The surface the binder covered, on a membrane protein from Pandoraea (possibly a single domain of it), comprised a loop bearing two phenylalanines, a neighbouring loop and helix, and an arginine on a further loop. Structures and outcomes were all computed, not measured, and each change in binding reflects how a structure prediction rated that variant's interface.

Target sequence: MEPECEKYVNPTPVAAATSAPVKRITLDASLLFGFNQFALSDLRPEGRAKLDSIAASLGDNVAHGERIKVAGYTDRIGSQAYNQQLSLHRAQTVRDYFASRGIDAHRIDAVGMGSANPVSSECPDGRSTAAVQCLAVDRRVTIETVPVVASQPH

Starting binder sequence: MFSKEAIKLAKKIKEKAKKEPEFKSSGMKFLLENVMKIIDKIESGKEPVTKDEVDDADYQLERYEKLGQVEFPELFELMKKFIKALQ

Predicted structure:
């Protein structure tokens, strides 16, 4: 007795209808930029080397039609408006760098998340040196693949 | 509502910023842009100056000084005095 799912297969590529594993890479902001910096010319040499490695790994994903999401994050020090701008600028710089390395810029979405989704815990209040150091893990850029989706919502 | 000192410093910052070369650091450029937004609010009266934006500028000025990464020290000192006058 054959399984019923073998009766017909949608001519849309079956792989496109299933979720591919999401690549998610997190980079400390300090690897990429100095304090308050975000310009392409501000990218540190170590950061550029890491982004080159990541860009090479993403080539197949983009060739298969996937999109790339670059999200910038800050710590909680500073206003929401200020942190939104800084995080967006940093995400845009990473996108622009990937574009300079041959990734189709139309496939890359850059977003600023400000101080959303903190990953630090139990850090001192305020903006002392100890607090700034403790919050360092929140200052990051994430890079993730967005799988091709075959279905449409209503 | 703003002190005479704050208004005087705002004018000096605008004049000095026109004369100085552009900042090399995107971060110091961004700081100046945000200080200039505060100045624009004071001069126009269209939006209130918020505590948050004053505190943001104060923190960034403190950090740049601590890191020893100040560009154009005279303009930088004017910005410090201006932000302090708003507190």
């Amino acid at each position: 007795m054959e399984p019923e799912c073998e009766k017909y297969v949608n001519p849309t590529p079956v792989a496109a209808a299933t979720s591919a594993p999401v690549k998610r890479i997190t980079l400390d902001a300090s690897l990429l930029f100095g304090f308050n910096q975000f310009a392409l010319s501000d990218l540190r040499p170590e950061g550029r080397a890491k982004l080159d490695s990541i860009a090479a790994s993403l080539g197949d994903n983009v060739a298969h039609g996937e999109r790339i999401k670059v999200a910038g994050y800050t710590d909680r020090i500073g206003s929401q408006a200020y942190n939104q701008q800084l995080s967006l600028h940093r995400a845009q710089t990473v996108r622009d760098y990937f574009a300079s390395r041959g990734i189709d810029a139309h496939r890359i979405d850059a977003v600023g998340m400000g101080s959303a989704n903190p990953v630090s815990s139990e850090c001192p209040d305020g903006r002392s040196t100890a607090a700034v150091q403790c919050l360092a893990v929140d200052r990051r850029v994430t890079i993730e693949t967005v799988p091709v989706v075959a279905s449409q919502p209503h | 509502m703003f002190s005479k000192e704050a208004i005087k410093l705002a004018k000096k910052i605008k004049e000095k910023a026109k004369k100085e070369p552009e900042f090399k650091s995107s971060g110091m450029k961004f700081l100046l842009e945000n200080v200039m937004k505060i100045i624009d609010k004071i001069e126009s009266g269209k939006e209130p100056v918020t505590k948050d934006e004053v505190d943001d500028a104060d923190y960034q000025l403190e950090r740049y000084e601590k890191l020893g990464q100040v560009e154009f020290p005279e303009l930088f000192e004017l910005m410090k005095k201006f932000i302090k006058a708003l507190q």

The binder met this surface with its second and third helices. Each mutant was made from the parent, the best design up to that point, and compared with it.

The first mutant carried V49->I, in a binder loop where the valine had no lasting contact with the target. The modelled interface was essentially unchanged, and the parent was kept. Isoleucine made no steady contact either, and binder Q60 lost its packing on target F35 at no evident cost.

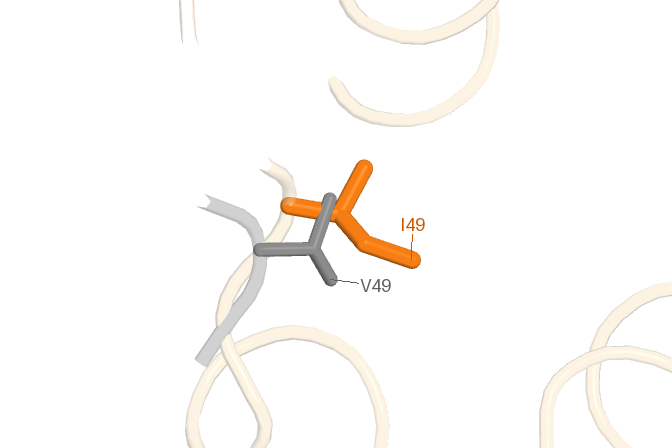
V49->I, with no target residue near enough to draw; close-ups show the old side chain in gray, the new in orange and target residues in blue. Throughout, dashed lines are the polar contacts of just the one model drawn; the discussion ignores those that don't recur across predictions.

The next combined S26->K, F30->V, D52->Q and R63->M. In helix 2, S26 had hydrogen-bonded to target D42 and the backbone of F38 and A39, while F30 lay against target F38, Y82 and Q85. In helix 3, D52 had touched target S79, and R63 target F35. The modelled interface deteriorated sharply. The binder could not be placed with confidence, and no single substitution could be blamed.

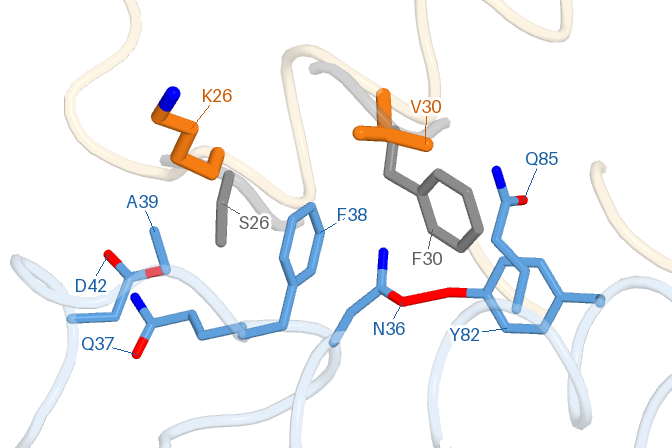
S26->K and F30->V, with target F38, A39, D42, Y82 and Q85.

E62->T replaced a helix 3 glutamate that formed a salt bridge with target R127. With it, the modelled interface deteriorated. Threonine, short and uncharged, made no steady contact, so the missing charge pair was the likely cause.

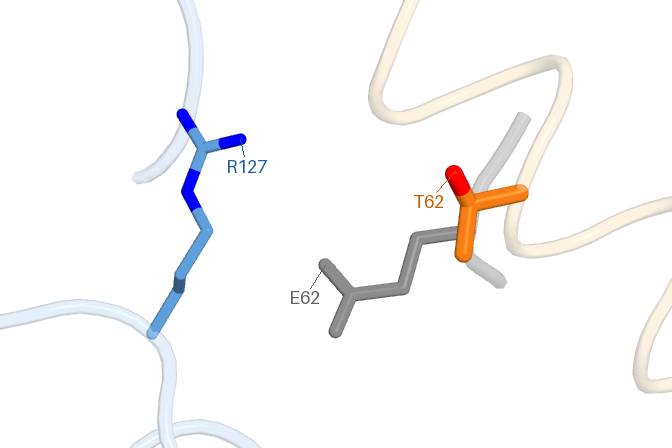
E62->T beside target R127.

D56->L, D58->Q, R63->F and Y64->M came together in helix 3. D56 had hydrogen-bonded to the side chain and backbone of target S79 and packed on Y82, and D58 had paired with target R127. R63 and Y64 had rested on target F35, with Y64 also reaching N36. A large deterioration of the modelled interface followed, leaving no reliable placement. Losing both acidic groups may have mattered, but their effects were not separable from the rest.

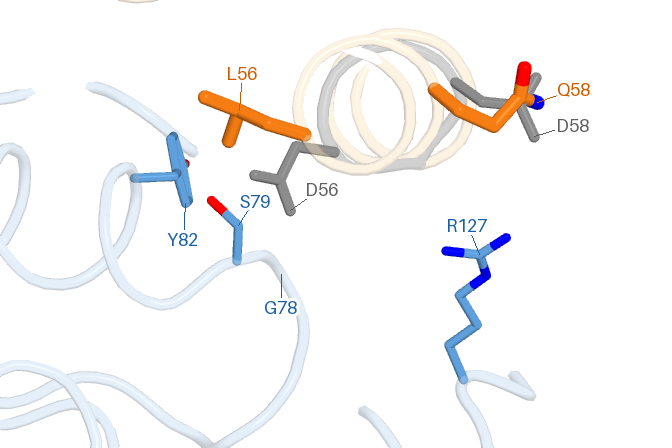
D56->L and D58->Q, with target S79, Y82 and R127.

Q60->M changed a helix 3 glutamine that packed on target F35, N36 and Y82 and hydrogen-bonded to N36. The modelled interface improved, and this mutant became the parent. Methionine kept the packing on N36 and Y82. Binder F30 gained contact with target N36 and L86, and binder R63 with V132, although binder S26 lost its hold on F38 and its bond to the A39 backbone. A flexible nonpolar chain probably suited the space beside the Y82 ring better than an amide.

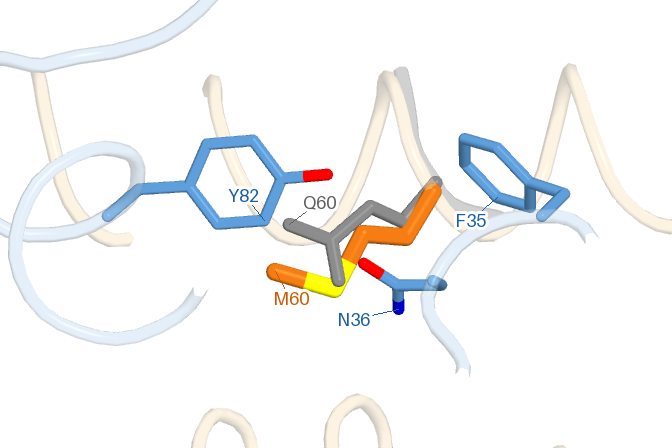
Q60->M among target F35, N36 and Y82.

E62->T was then made in this parent, where the glutamate still paired with target R127. Here the modelled interface deteriorated greatly. Threonine again found no steady partner, and binder Y64 lost contact with target N36. Two backgrounds thus pointed to the value of this salt bridge.

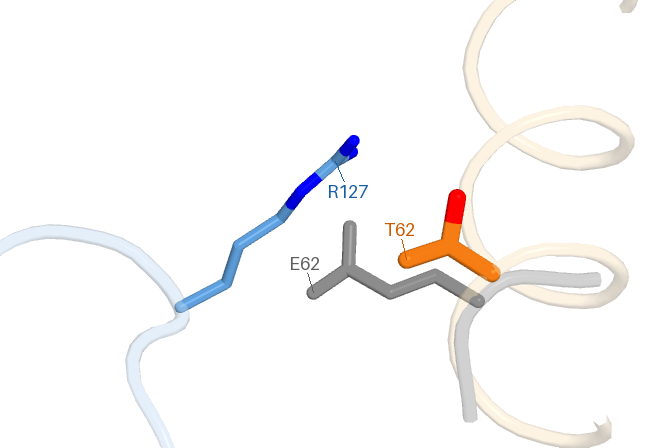
E62->T and target R127 in the M60 background.

D56->Y exchanged the aspartate that hydrogen-bonded to target S79 and lay against Y82. The modelled interface deteriorated severely, with no dependable arrangement of the complex. The site probably needed a compact hydrogen-bond acceptor, which would also fit the earlier result with leucine in the mix.

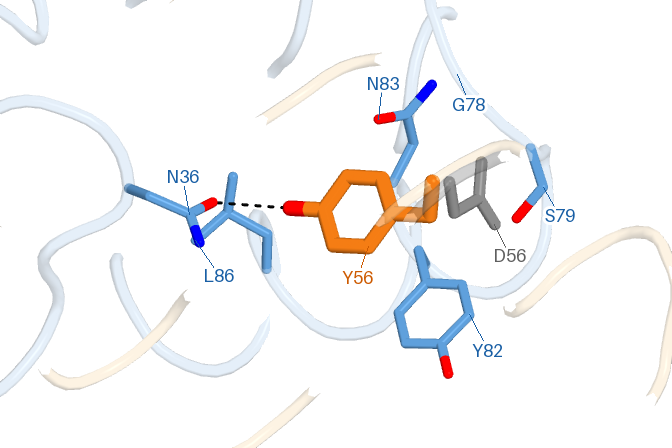
D56->Y near target G78, S79 and Y82.

Y64->M, this time alone, replaced the tyrosine resting on target F35 and N36. It improved the modelled interface greatly and was carried forward. Methionine packed on F35 only. Binder S26 regained its packing and backbone bond at target F38, and binder S25 reached Q37, while binder F30 left L86. The slimmer side chain may have let helix 2 settle against the target loop. Its earlier appearance had probably been overwhelmed by the accompanying substitutions.

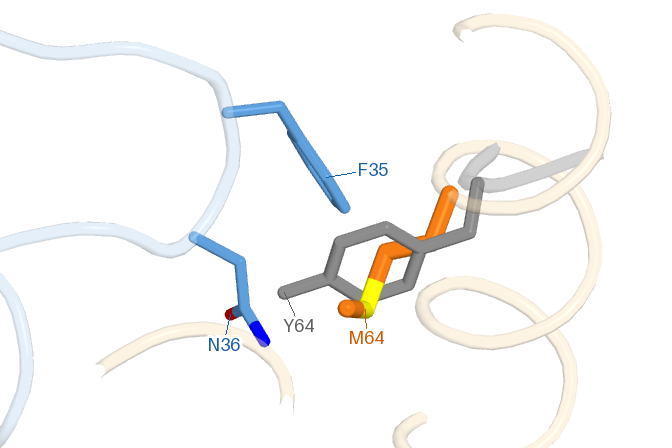
Y64->M beside target F35 and N36.

F30->R altered the helix 2 ring that sat against target F38, Y82 and Q85. The result was a deterioration of the modelled interface, and the parent stayed. Arginine hydrogen-bonded to target N36 and the Y82 backbone and packed on F38 and L86. Those bonds apparently did not repay the loss of a ring between aromatic neighbours.

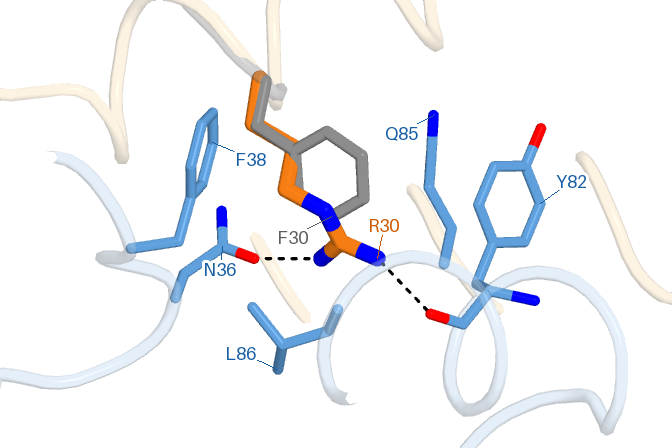
F30->R with target N36, F38, Y82, Q85 and L86.

In helix 3, Y59->L replaced a tyrosine spanning target F35, I77 and R127. The modelled interface deteriorated. Leucine still touched I77 and R127 but not F35, and binder Q69 also lost its packing on F35. The shorter side chain seemed unable to bridge the whole patch.

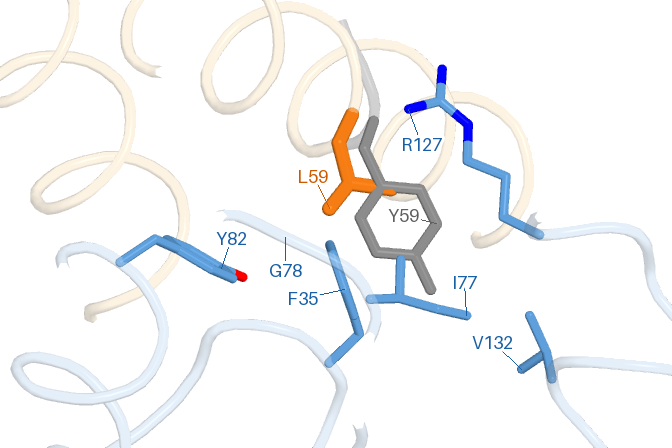
Y59->L with target F35, I77 and R127.

S26->K was next made by itself. The serine had packed on target F38 and A39 and hydrogen-bonded to their backbone and to D42. This mutant's modelled interface deteriorated markedly. Lysine kept only the packing on A39 and formed no salt bridge with D42. Binder S25 lost target Q37, though binder F30 regained L86. A small hydroxyl probably fitted this loop as a long chain could not, and this substitution may have sufficed to undo the earlier combination containing it.

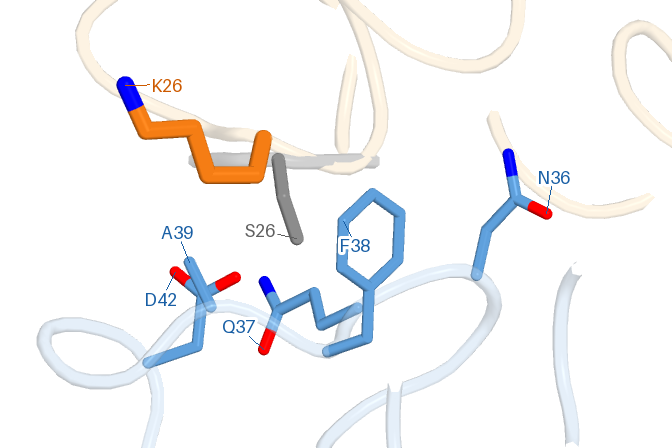
S26->K against target F38, A39 and D42.

Another mutant joined A17->Q, M36->I, D55->N and R63->M. Binder A17 and M36 had no steady target contact, D55 only grazed target R127, and R63 packed on target F35 and V132. The modelled interface held about level, so the parent was retained. M63 kept F35 but not V132, and the other positions engaged the target no more than before.

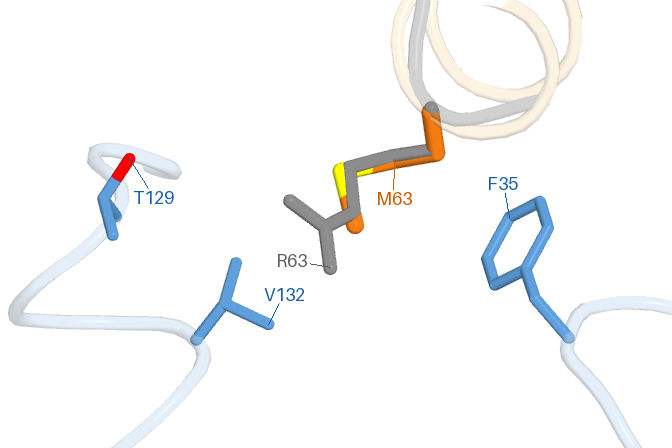
R63->M with target F35, T129 and V132.

F2->N, N34->H, A57->V and F72->G changed two binder loop residues and one each in helices 2 and 3, none in steady contact with the target. Together they improved the modelled interface, giving a new parent. H34 hydrogen-bonded to target Q85, and binder F30 extended its packing to L86 and H89. The other new residues made no steady contact. A broader footprint on the target helix was a plausible reason, but no substitution was tested alone.

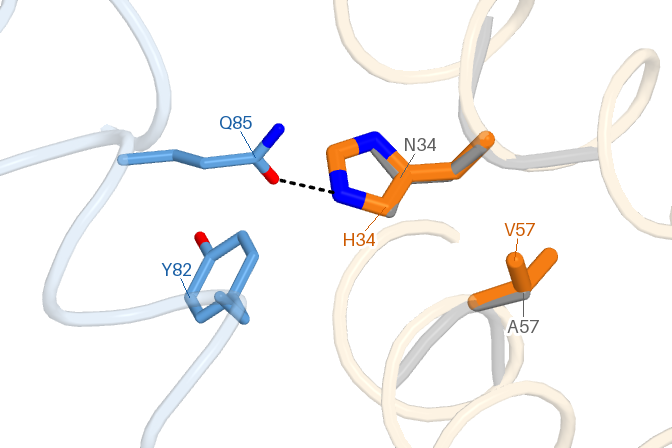
N34->H and A57->V, with target Y82 and Q85.

G27->R added a side chain where the binder's helix 2 backbone hydrogen-bonded to target N36. The modelled interface deteriorated, and the substitution was dropped. Arginine packed on target N36 and Q37 and bonded to Q37 and the F35 backbone, but the original backbone bond disappeared. Binder F30 touched N36 and left H89, binder M64 left N36, and binder Q69 lost its bond to the F35 backbone. Glycine had probably allowed a closer approach.

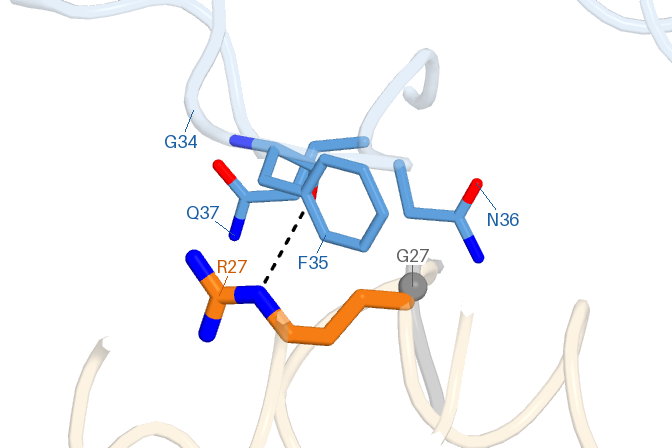
G27->R with target F35, N36 and Q37.

R63->M, made singly, replaced the arginine lying on target F35. Little changed in the modelled interface, and the parent stood. Methionine packed on F35 too, while binder M64 lost target N36. As before, position 63 seemed to need no positive charge.

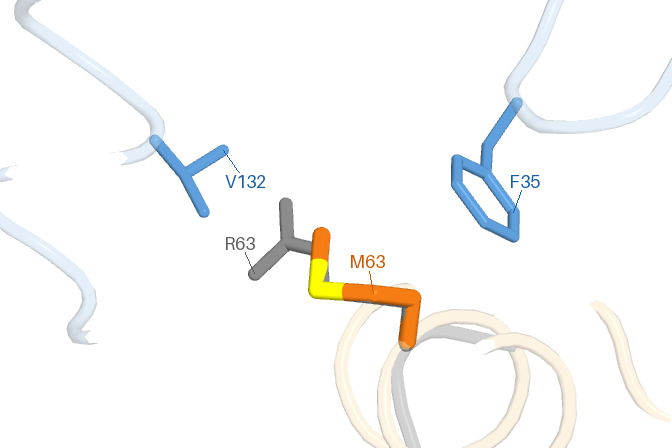
R63->M near target F35 and V132.

The best design overall carried Q60->M, Y64->M, F2->N, N34->H, A57->V and F72->G. Its modelled interface was confidently predicted and greatly improved over the start.

Final binder sequence: MNSKEAIKLAKKIKEKAKKEPEFKSSGMKFLLEHVMKIIDKIESGKEPVTKDEVDDVDYMLERMEKLGQVEGPELFELMKKFIKALQ

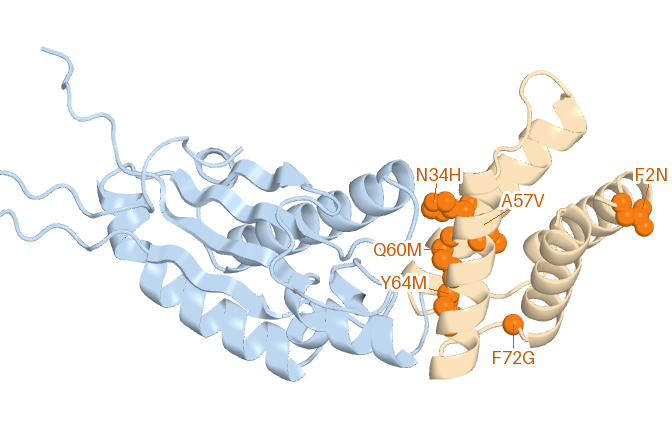
The whole final complex, with the target pale blue, the binder pale orange and side chains that differ from the start as orange spheres.

The predictions favored a binder that held the target's F35 to A39 loop closely, with serine at binder position 26 for its hydrogen bonds and glycine at 27 for clearance. They favored aromatic rings at 30, against target F38 and Y82, and at 59, across target F35, I77 and R127. Methionine was preferred at 60 and 64, and position 63 accepted arginine or methionine. Among polar contacts, they favored aspartate at 56 for target S79 and glutamate at 62 for target R127. Binder D58, also paired with R127, and H34, bonded to Q85, belonged to the best interface but were never tested singly. The changes to avoid were bulky side chains at 26, 27 or 56, loss of the rings at 30 or 59, and removal of the charge at 62.